Q: A cysteine, with a second one close by, marks this site on a mercuric ion binding protein from Acetobacteraceae. The binder is an antibody Fv, numbered sequentially along each chain.

The target is: MKPITRLAAALGLVLATGTMASAAEQMATLEVQNVSCVTCAPIVKRTLTRVPGVSRVAVTEGNGTATATVTFDTAKADVAALVQATTNAGFPSRAVQ

The starting design is: VH: QVQLVQSGAEVKKPGSSVKVSCKASGGTFRNYNISWVRQAPGQGLEWMGWIIVIADFTNYAQKFQGRVIITADESSNTAYMELNSLKSEDTAVYYCAKSQPMYDSDTGEYDYVPLAIWGQGTMVTVSS VL: DIVLTQTPLSLPVSLGDQASISCRSSQSLVDSNGNTVLHWYLQKPGQSPKLLIYKVSNRFSGVPDRFSGSGSGTDFTLKISRVEAEDLGVYFCSQDVPFRPITFGAGTKLELK

How do the two meet?

A: All structures and effects on binding here are computed, not measured, and may be mistaken. Light-chain F99 rests against the target's cysteines, C37 and C40, and its F91. Heavy-chain I54 lies against target T47, R50 and V51, while heavy-chain N33 hydrogen-bonds to the backbone of target N88 and A89.

Q: What does heavy-chain S to R at position 99 do?

A: The design ranks better, and the replacement is carried forward. This CDR-H3 serine only grazes target N88, and the arginine has no lasting contact with the target. Elsewhere, heavy-chain E109 gains a salt bridge to target R94, and light-chain N33 a hydrogen bond to target Q33. Target R50 is relieved of the nearby positive charge of heavy-chain R30 but loses its salt bridge to heavy-chain E74, and heavy-chain Y112 leaves target N88. The benefit appears to be indirect.

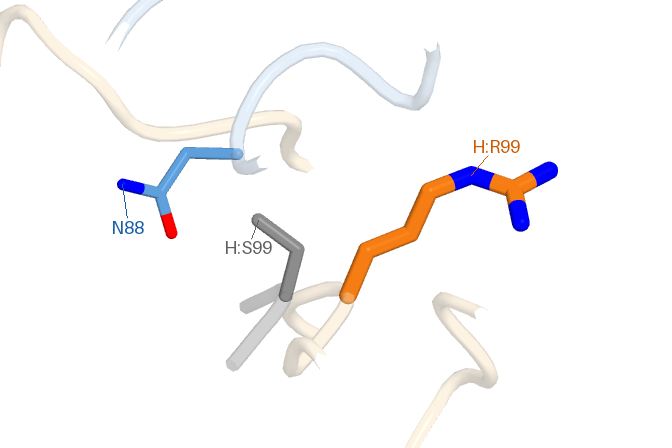
Heavy-chain S to R at position 99 beside target N88, with the old side chain gray, the new one orange and the target blue. These views use one predicted model apiece and draw its polar contacts as dashes; the text follows the consensus of the predictions, so the two can differ.

Q: What about heavy-chain R to M at position 30 together with P to D at position 101?

A: That ranks worse than the best design so far. In CDR-H1, methionine lies against target P52 just as arginine does. In CDR-H3, the proline sits against target T87 and N88, whereas aspartate only brushes those residues and Q84. Heavy-chain N33 also loses its hold on target A89. Trading a snug ring for a charge with no partner may be costly, but neither replacement is tested alone.

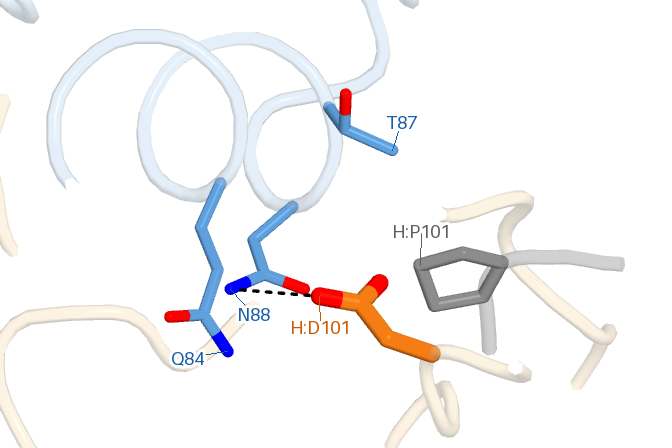
Heavy-chain P to D at position 101, with target Q84, T87 and N88.

Q: And heavy-chain N to L at position 33?

A: It ranks worse. This CDR-H1 asparagine touches target A89 and hydrogen-bonds to its backbone. Leucine is similar in size, but its side chain cannot form that bond, and it only skims target N88 and A89. Heavy-chain P101 also comes away from target T87 and N88. This stretch of target backbone seems to suit a polar partner.

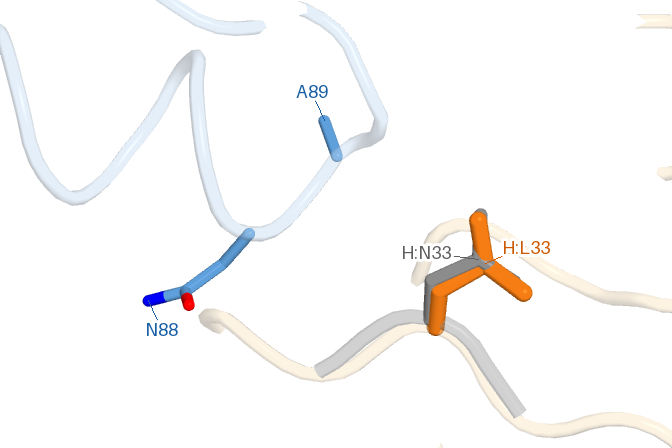
Heavy-chain N to L at position 33, with target N88 and A89.

Q: How does heavy-chain I to V at position 54 fare?

A: The design ranks far worse. The isoleucine, in CDR-H2, spans target T47, R50 and V51. Valine keeps T47 and R50, with a backbone hydrogen bond to the latter, but no longer reaches V51. It is only one carbon smaller, which suggests that filling this spot completely with a nonpolar side chain matters a great deal.

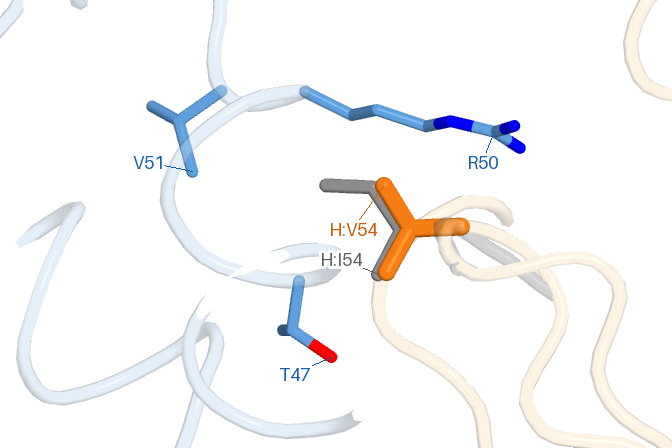
Heavy-chain I to V at position 54, with target T47, R50 and V51.

Q: Suppose the heavy chain takes N to Y at position 33 and I to F at position 54?

A: This ranks far worse, and neither new side chain can be placed reliably, so there are no new contacts to interpret. The original residues fit against target A89 and against T47, R50 and V51, respectively. Aromatic rings may be too bulky there, though the pair does not show how much each contributes.

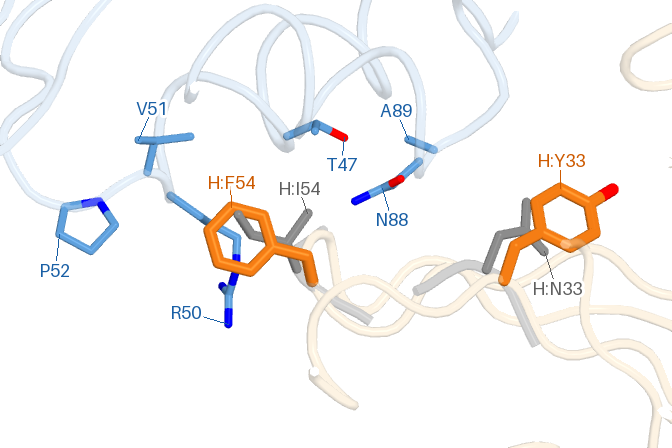
Heavy-chain N to Y at position 33 and I to F at position 54, with target T47, R50, V51, N88 and A89.

Q: What happens with heavy-chain A to I at position 55?

A: The result ranks far worse. Like the CDR-H2 alanine, isoleucine touches target R46 and makes a backbone hydrogen bond to it, and it adds contact with target I43. Heavy-chain Y110 and Y112 gain contacts too, yet heavy-chain N33 loses both its hydrogen bond and its packing at target A89. The larger side chain may shift the binder, so that extra contacts come at the expense of a more valuable one.

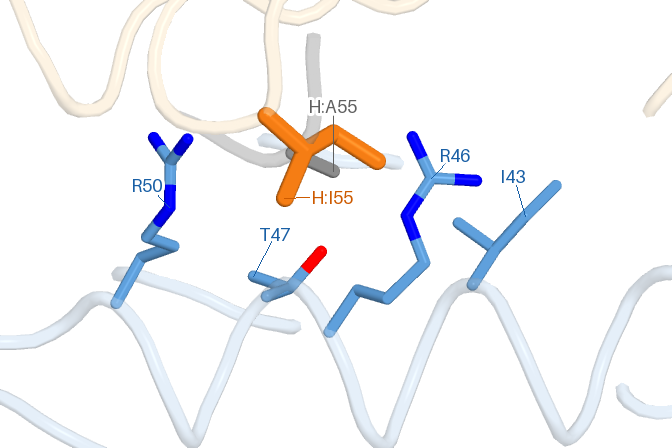
Heavy-chain A to I at position 55, with target I43, R46, T47 and R50.

Q: And heavy-chain K to R at position 98?

A: It ranks worse. The lysine, at the base of CDR-H3, just brushes target N88, and arginine makes no stable contact. Although the charge is preserved, heavy-chain N31 comes off target N88 and heavy-chain N33 off target A89. The broader arginine tip may disturb CDR-H1, and a regained salt bridge between heavy-chain E74 and target R50 does not appear to compensate.

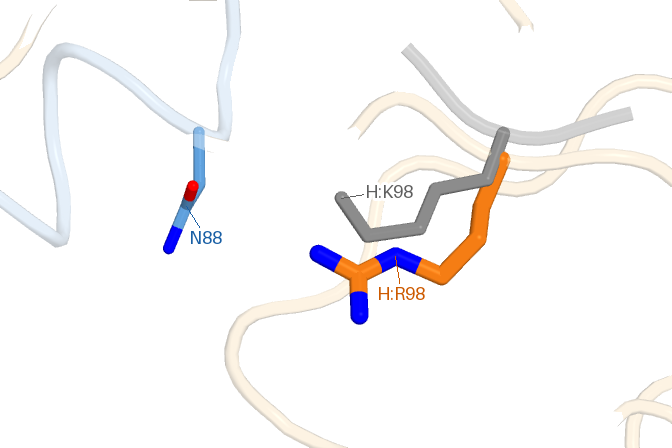
Heavy-chain K to R at position 98, with target N88.

Q: What comes of heavy-chain I to P at position 52?

A: That design ranks far worse. The isoleucine lies against target A89, while the proline's placement is too uncertain to read. Proline restricts the backbone and removes an amide hydrogen, so it could distort CDR-H2 as well as giving up a nonpolar contact.

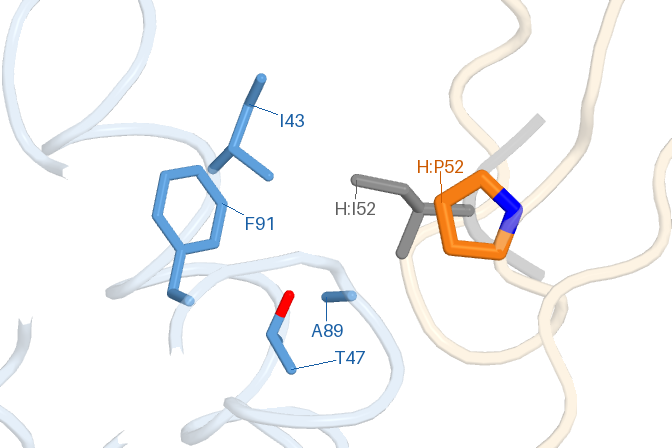
Heavy-chain I to P at position 52, with target I43, T47, A89 and F91.

Q: How about heavy-chain I to Y at position 54?

A: It ranks far worse. Isoleucine's fit against target T47, R50 and V51 gives way to a tyrosine with no dependable position. Taken with valine, and with phenylalanine in the paired design, this suggests that the spot needs isoleucine's particular size and shape.

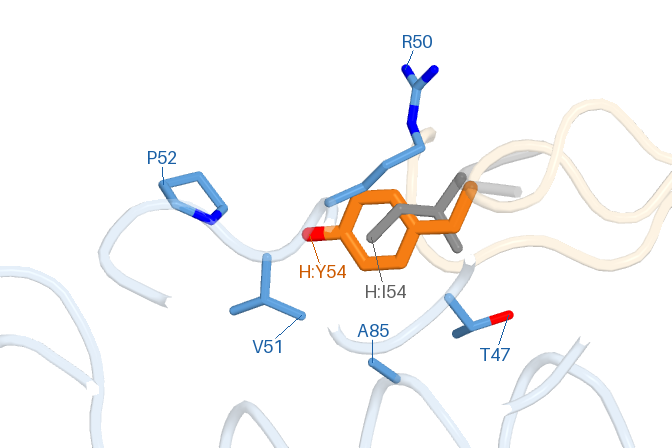
Heavy-chain I to Y at position 54, with target T47, R50, V51, P52 and A85.

Q: What do light-chain S to F at position 32 and F to W at position 99 do together?

A: They rank about level with the best design so far and are not kept. In CDR-L1, phenylalanine loses serine's hydrogen bond to the backbone of target G64, but still touches that residue and adds target S36. In CDR-L3, tryptophan retains target C37, C40 and F91, adds G90 and hydrogen-bonds to the N34 backbone. The cysteine patch seems to accept a larger aromatic ring, although a gain from one replacement could mask a loss from the other.

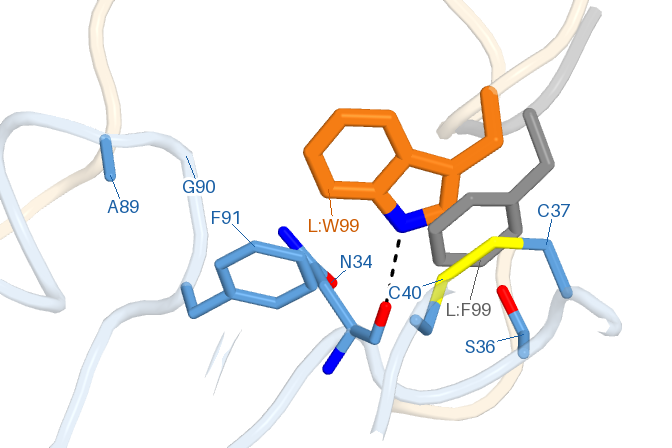
Light-chain F to W at position 99, with target N34, C37, C40, G90 and F91.

Q: And light-chain I to T at position 102?

A: This ranks better and becomes the best design so far. Neither side chain at this CDR-L3 position keeps contact with the target, but heavy-chain F57 now reaches target T39. A smaller, more polar residue might adjust how the antibody's loops sit together, though that is only an inference.

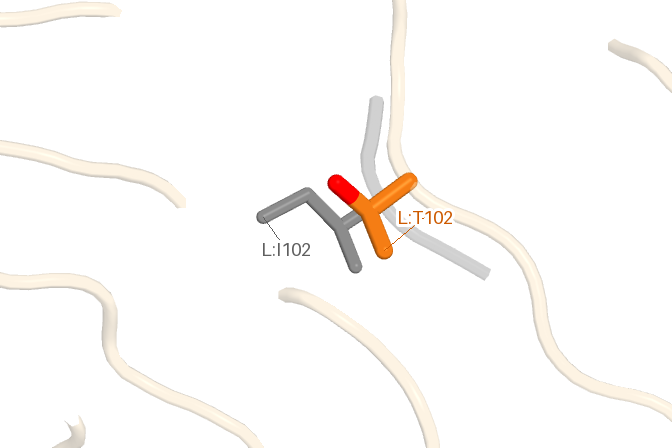
Light-chain I to T at position 102, with no target residue near enough to show.

Q: What about heavy-chain I to L at position 34 with light-chain V to I at position 97?

A: The pair ranks better, and both are carried forward. These positions, in CDR-H1 and CDR-L3, make no persistent target contact before or after, so contacts do not explain the gain. Packing within the antibody may improve, but neither replacement can be credited alone.

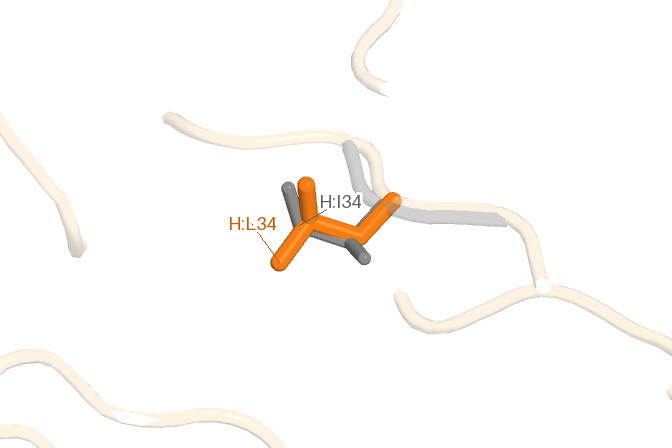
Heavy-chain I to L at position 34, with no target residue close by.

Q: How does heavy-chain S to P at position 105 compare?

A: It ranks about the same, so serine stays. Neither residue engages the target, and this part of CDR-H3 appears to tolerate a stiffer backbone.

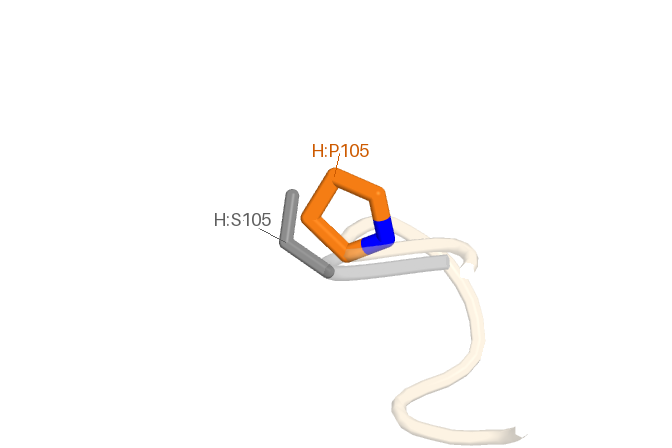
Heavy-chain S to P at position 105, with no target residue in view.

Q: And heavy-chain T to S at position 107?

A: The ranking hardly moves, and threonine stays. The replacement keeps a hydroxyl and removes a methyl group at a CDR-H3 position where neither residue has a regular partner on the target.

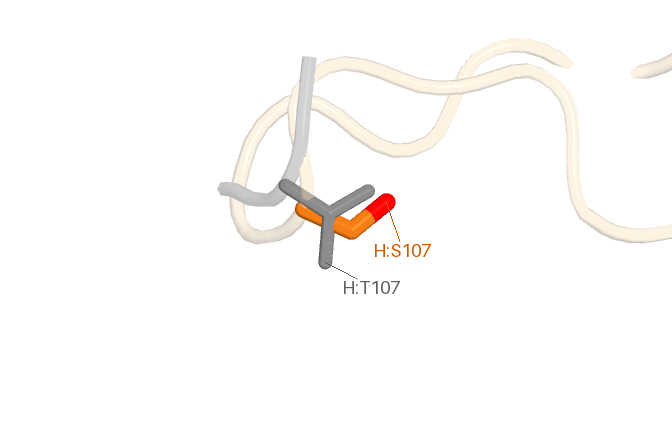
Heavy-chain T to S at position 107, with no target residue nearby.

Q: What follows from heavy-chain P to V at position 114?

A: The design ranks roughly level and is not adopted. Neither proline nor valine settles against the target, and CDR-H3 does not seem to depend on the ring's rigidity here.

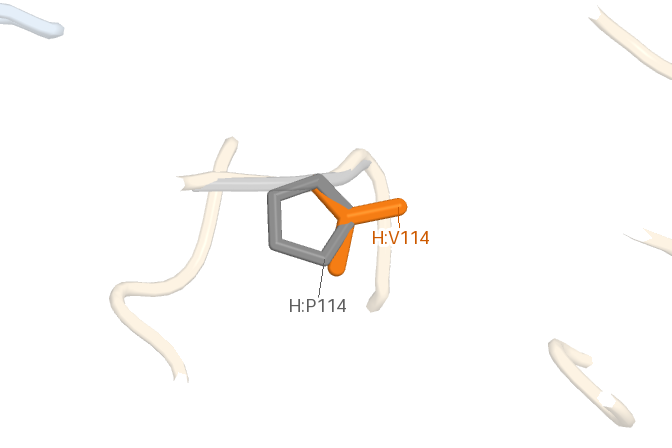
Heavy-chain P to V at position 114, with no target residue close enough to draw.

Q: Suppose heavy-chain I to V at position 52 comes with light-chain F to L at position 99?

A: That ranks far worse. Valine keeps isoleucine's contact with target A89 and adds target I43, which heavy-chain W50 now touches too. Phenylalanine, however, covers target N34, C37, C40, G90 and F91 in the best design so far, and leucine holds only C40. Losing the broad aromatic face is the likelier cause, consistent with tryptophan being tolerated, but the replacements are not separated.

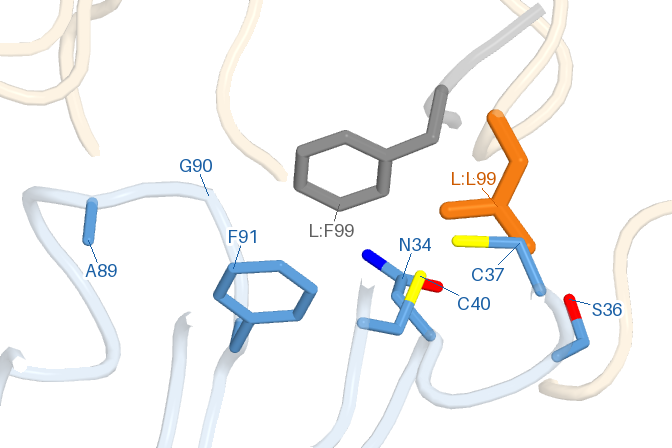
Light-chain F to L at position 99, with target N34, C37, C40, G90 and F91.

Q: What does heavy-chain M to I at position 102 change?

A: The ranking is essentially unchanged, and methionine remains. One nonpolar CDR-H3 side chain replaces another, and neither has sustained contact with the target.

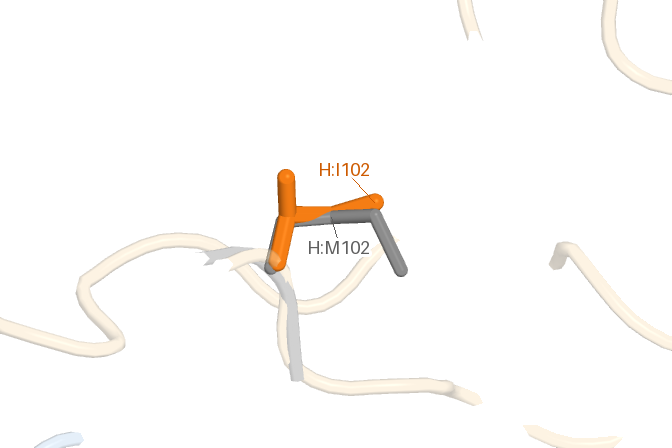
Heavy-chain M to I at position 102, with no target residue in range.

Q: And heavy-chain Y to F at position 32?

A: It ranks about the same, so tyrosine is retained. This CDR-H1 tyrosine has no firm target contact, and phenylalanine merely grazes target N88. The hydroxyl seems to matter little.

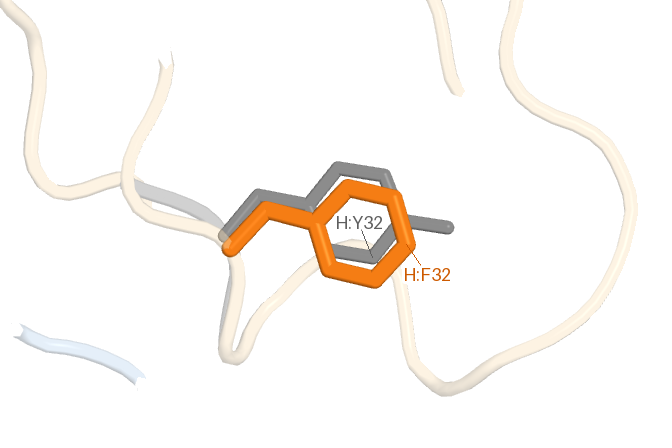
Heavy-chain Y to F at position 32, with target N88.

Q: Which design is best overall?

A: It combines heavy-chain S to R at position 99 and I to L at position 34 with light-chain I to T at position 102 and V to I at position 97. It ranks far better than the start, and its interface is predicted with confidence.

Its sequence is: VH: QVQLVQSGAEVKKPGSSVKVSCKASGGTFRNYNLSWVRQAPGQGLEWMGWIIVIADFTNYAQKFQGRVIITADESSNTAYMELNSLKSEDTAVYYCAKRQPMYDSDTGEYDYVPLAIWGQGTMVTVSS VL: DIVLTQTPLSLPVSLGDQASISCRSSQSLVDSNGNTVLHWYLQKPGQSPKLLIYKVSNRFSGVPDRFSGSGSGTDFTLKISRVEAEDLGVYFCSQDIPFRPTTFGAGTKLELK

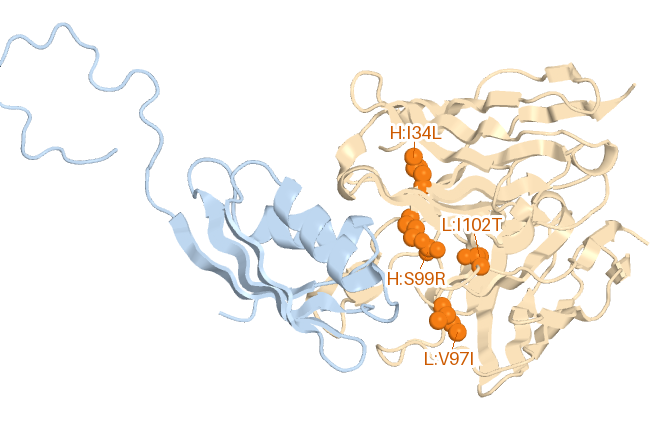
The whole final complex, with the target pale blue, the binder pale orange and the side chains that differ from the start as orange spheres.

Q: So what does this target want from a binder?

A: The predictions favor an aromatic side chain at light-chain position 99, over target C37, C40 and F91, and isoleucine at heavy-chain position 54, against target T47 and R50. They also favor heavy-chain N33 bonding to the backbone of target A89, nonpolar heavy-chain I52 against that same alanine, and small heavy-chain A55 beside target R46. Heavy-chain F57 adds packing at target T39 and I43, as heavy-chain P101 does at target T87 and N88.

In the heavy chain, they disfavor a smaller or aromatic residue at 54, more bulk at 55, proline at 52, arginine at 98 and loss of the amide at 33. Aspartate at heavy-chain 101 and leucine at light-chain 99 are suspect, though seen only in paired replacements. The predicted gains come from keeping the contact residues and adjusting loop positions that have little or no contact with the target themselves.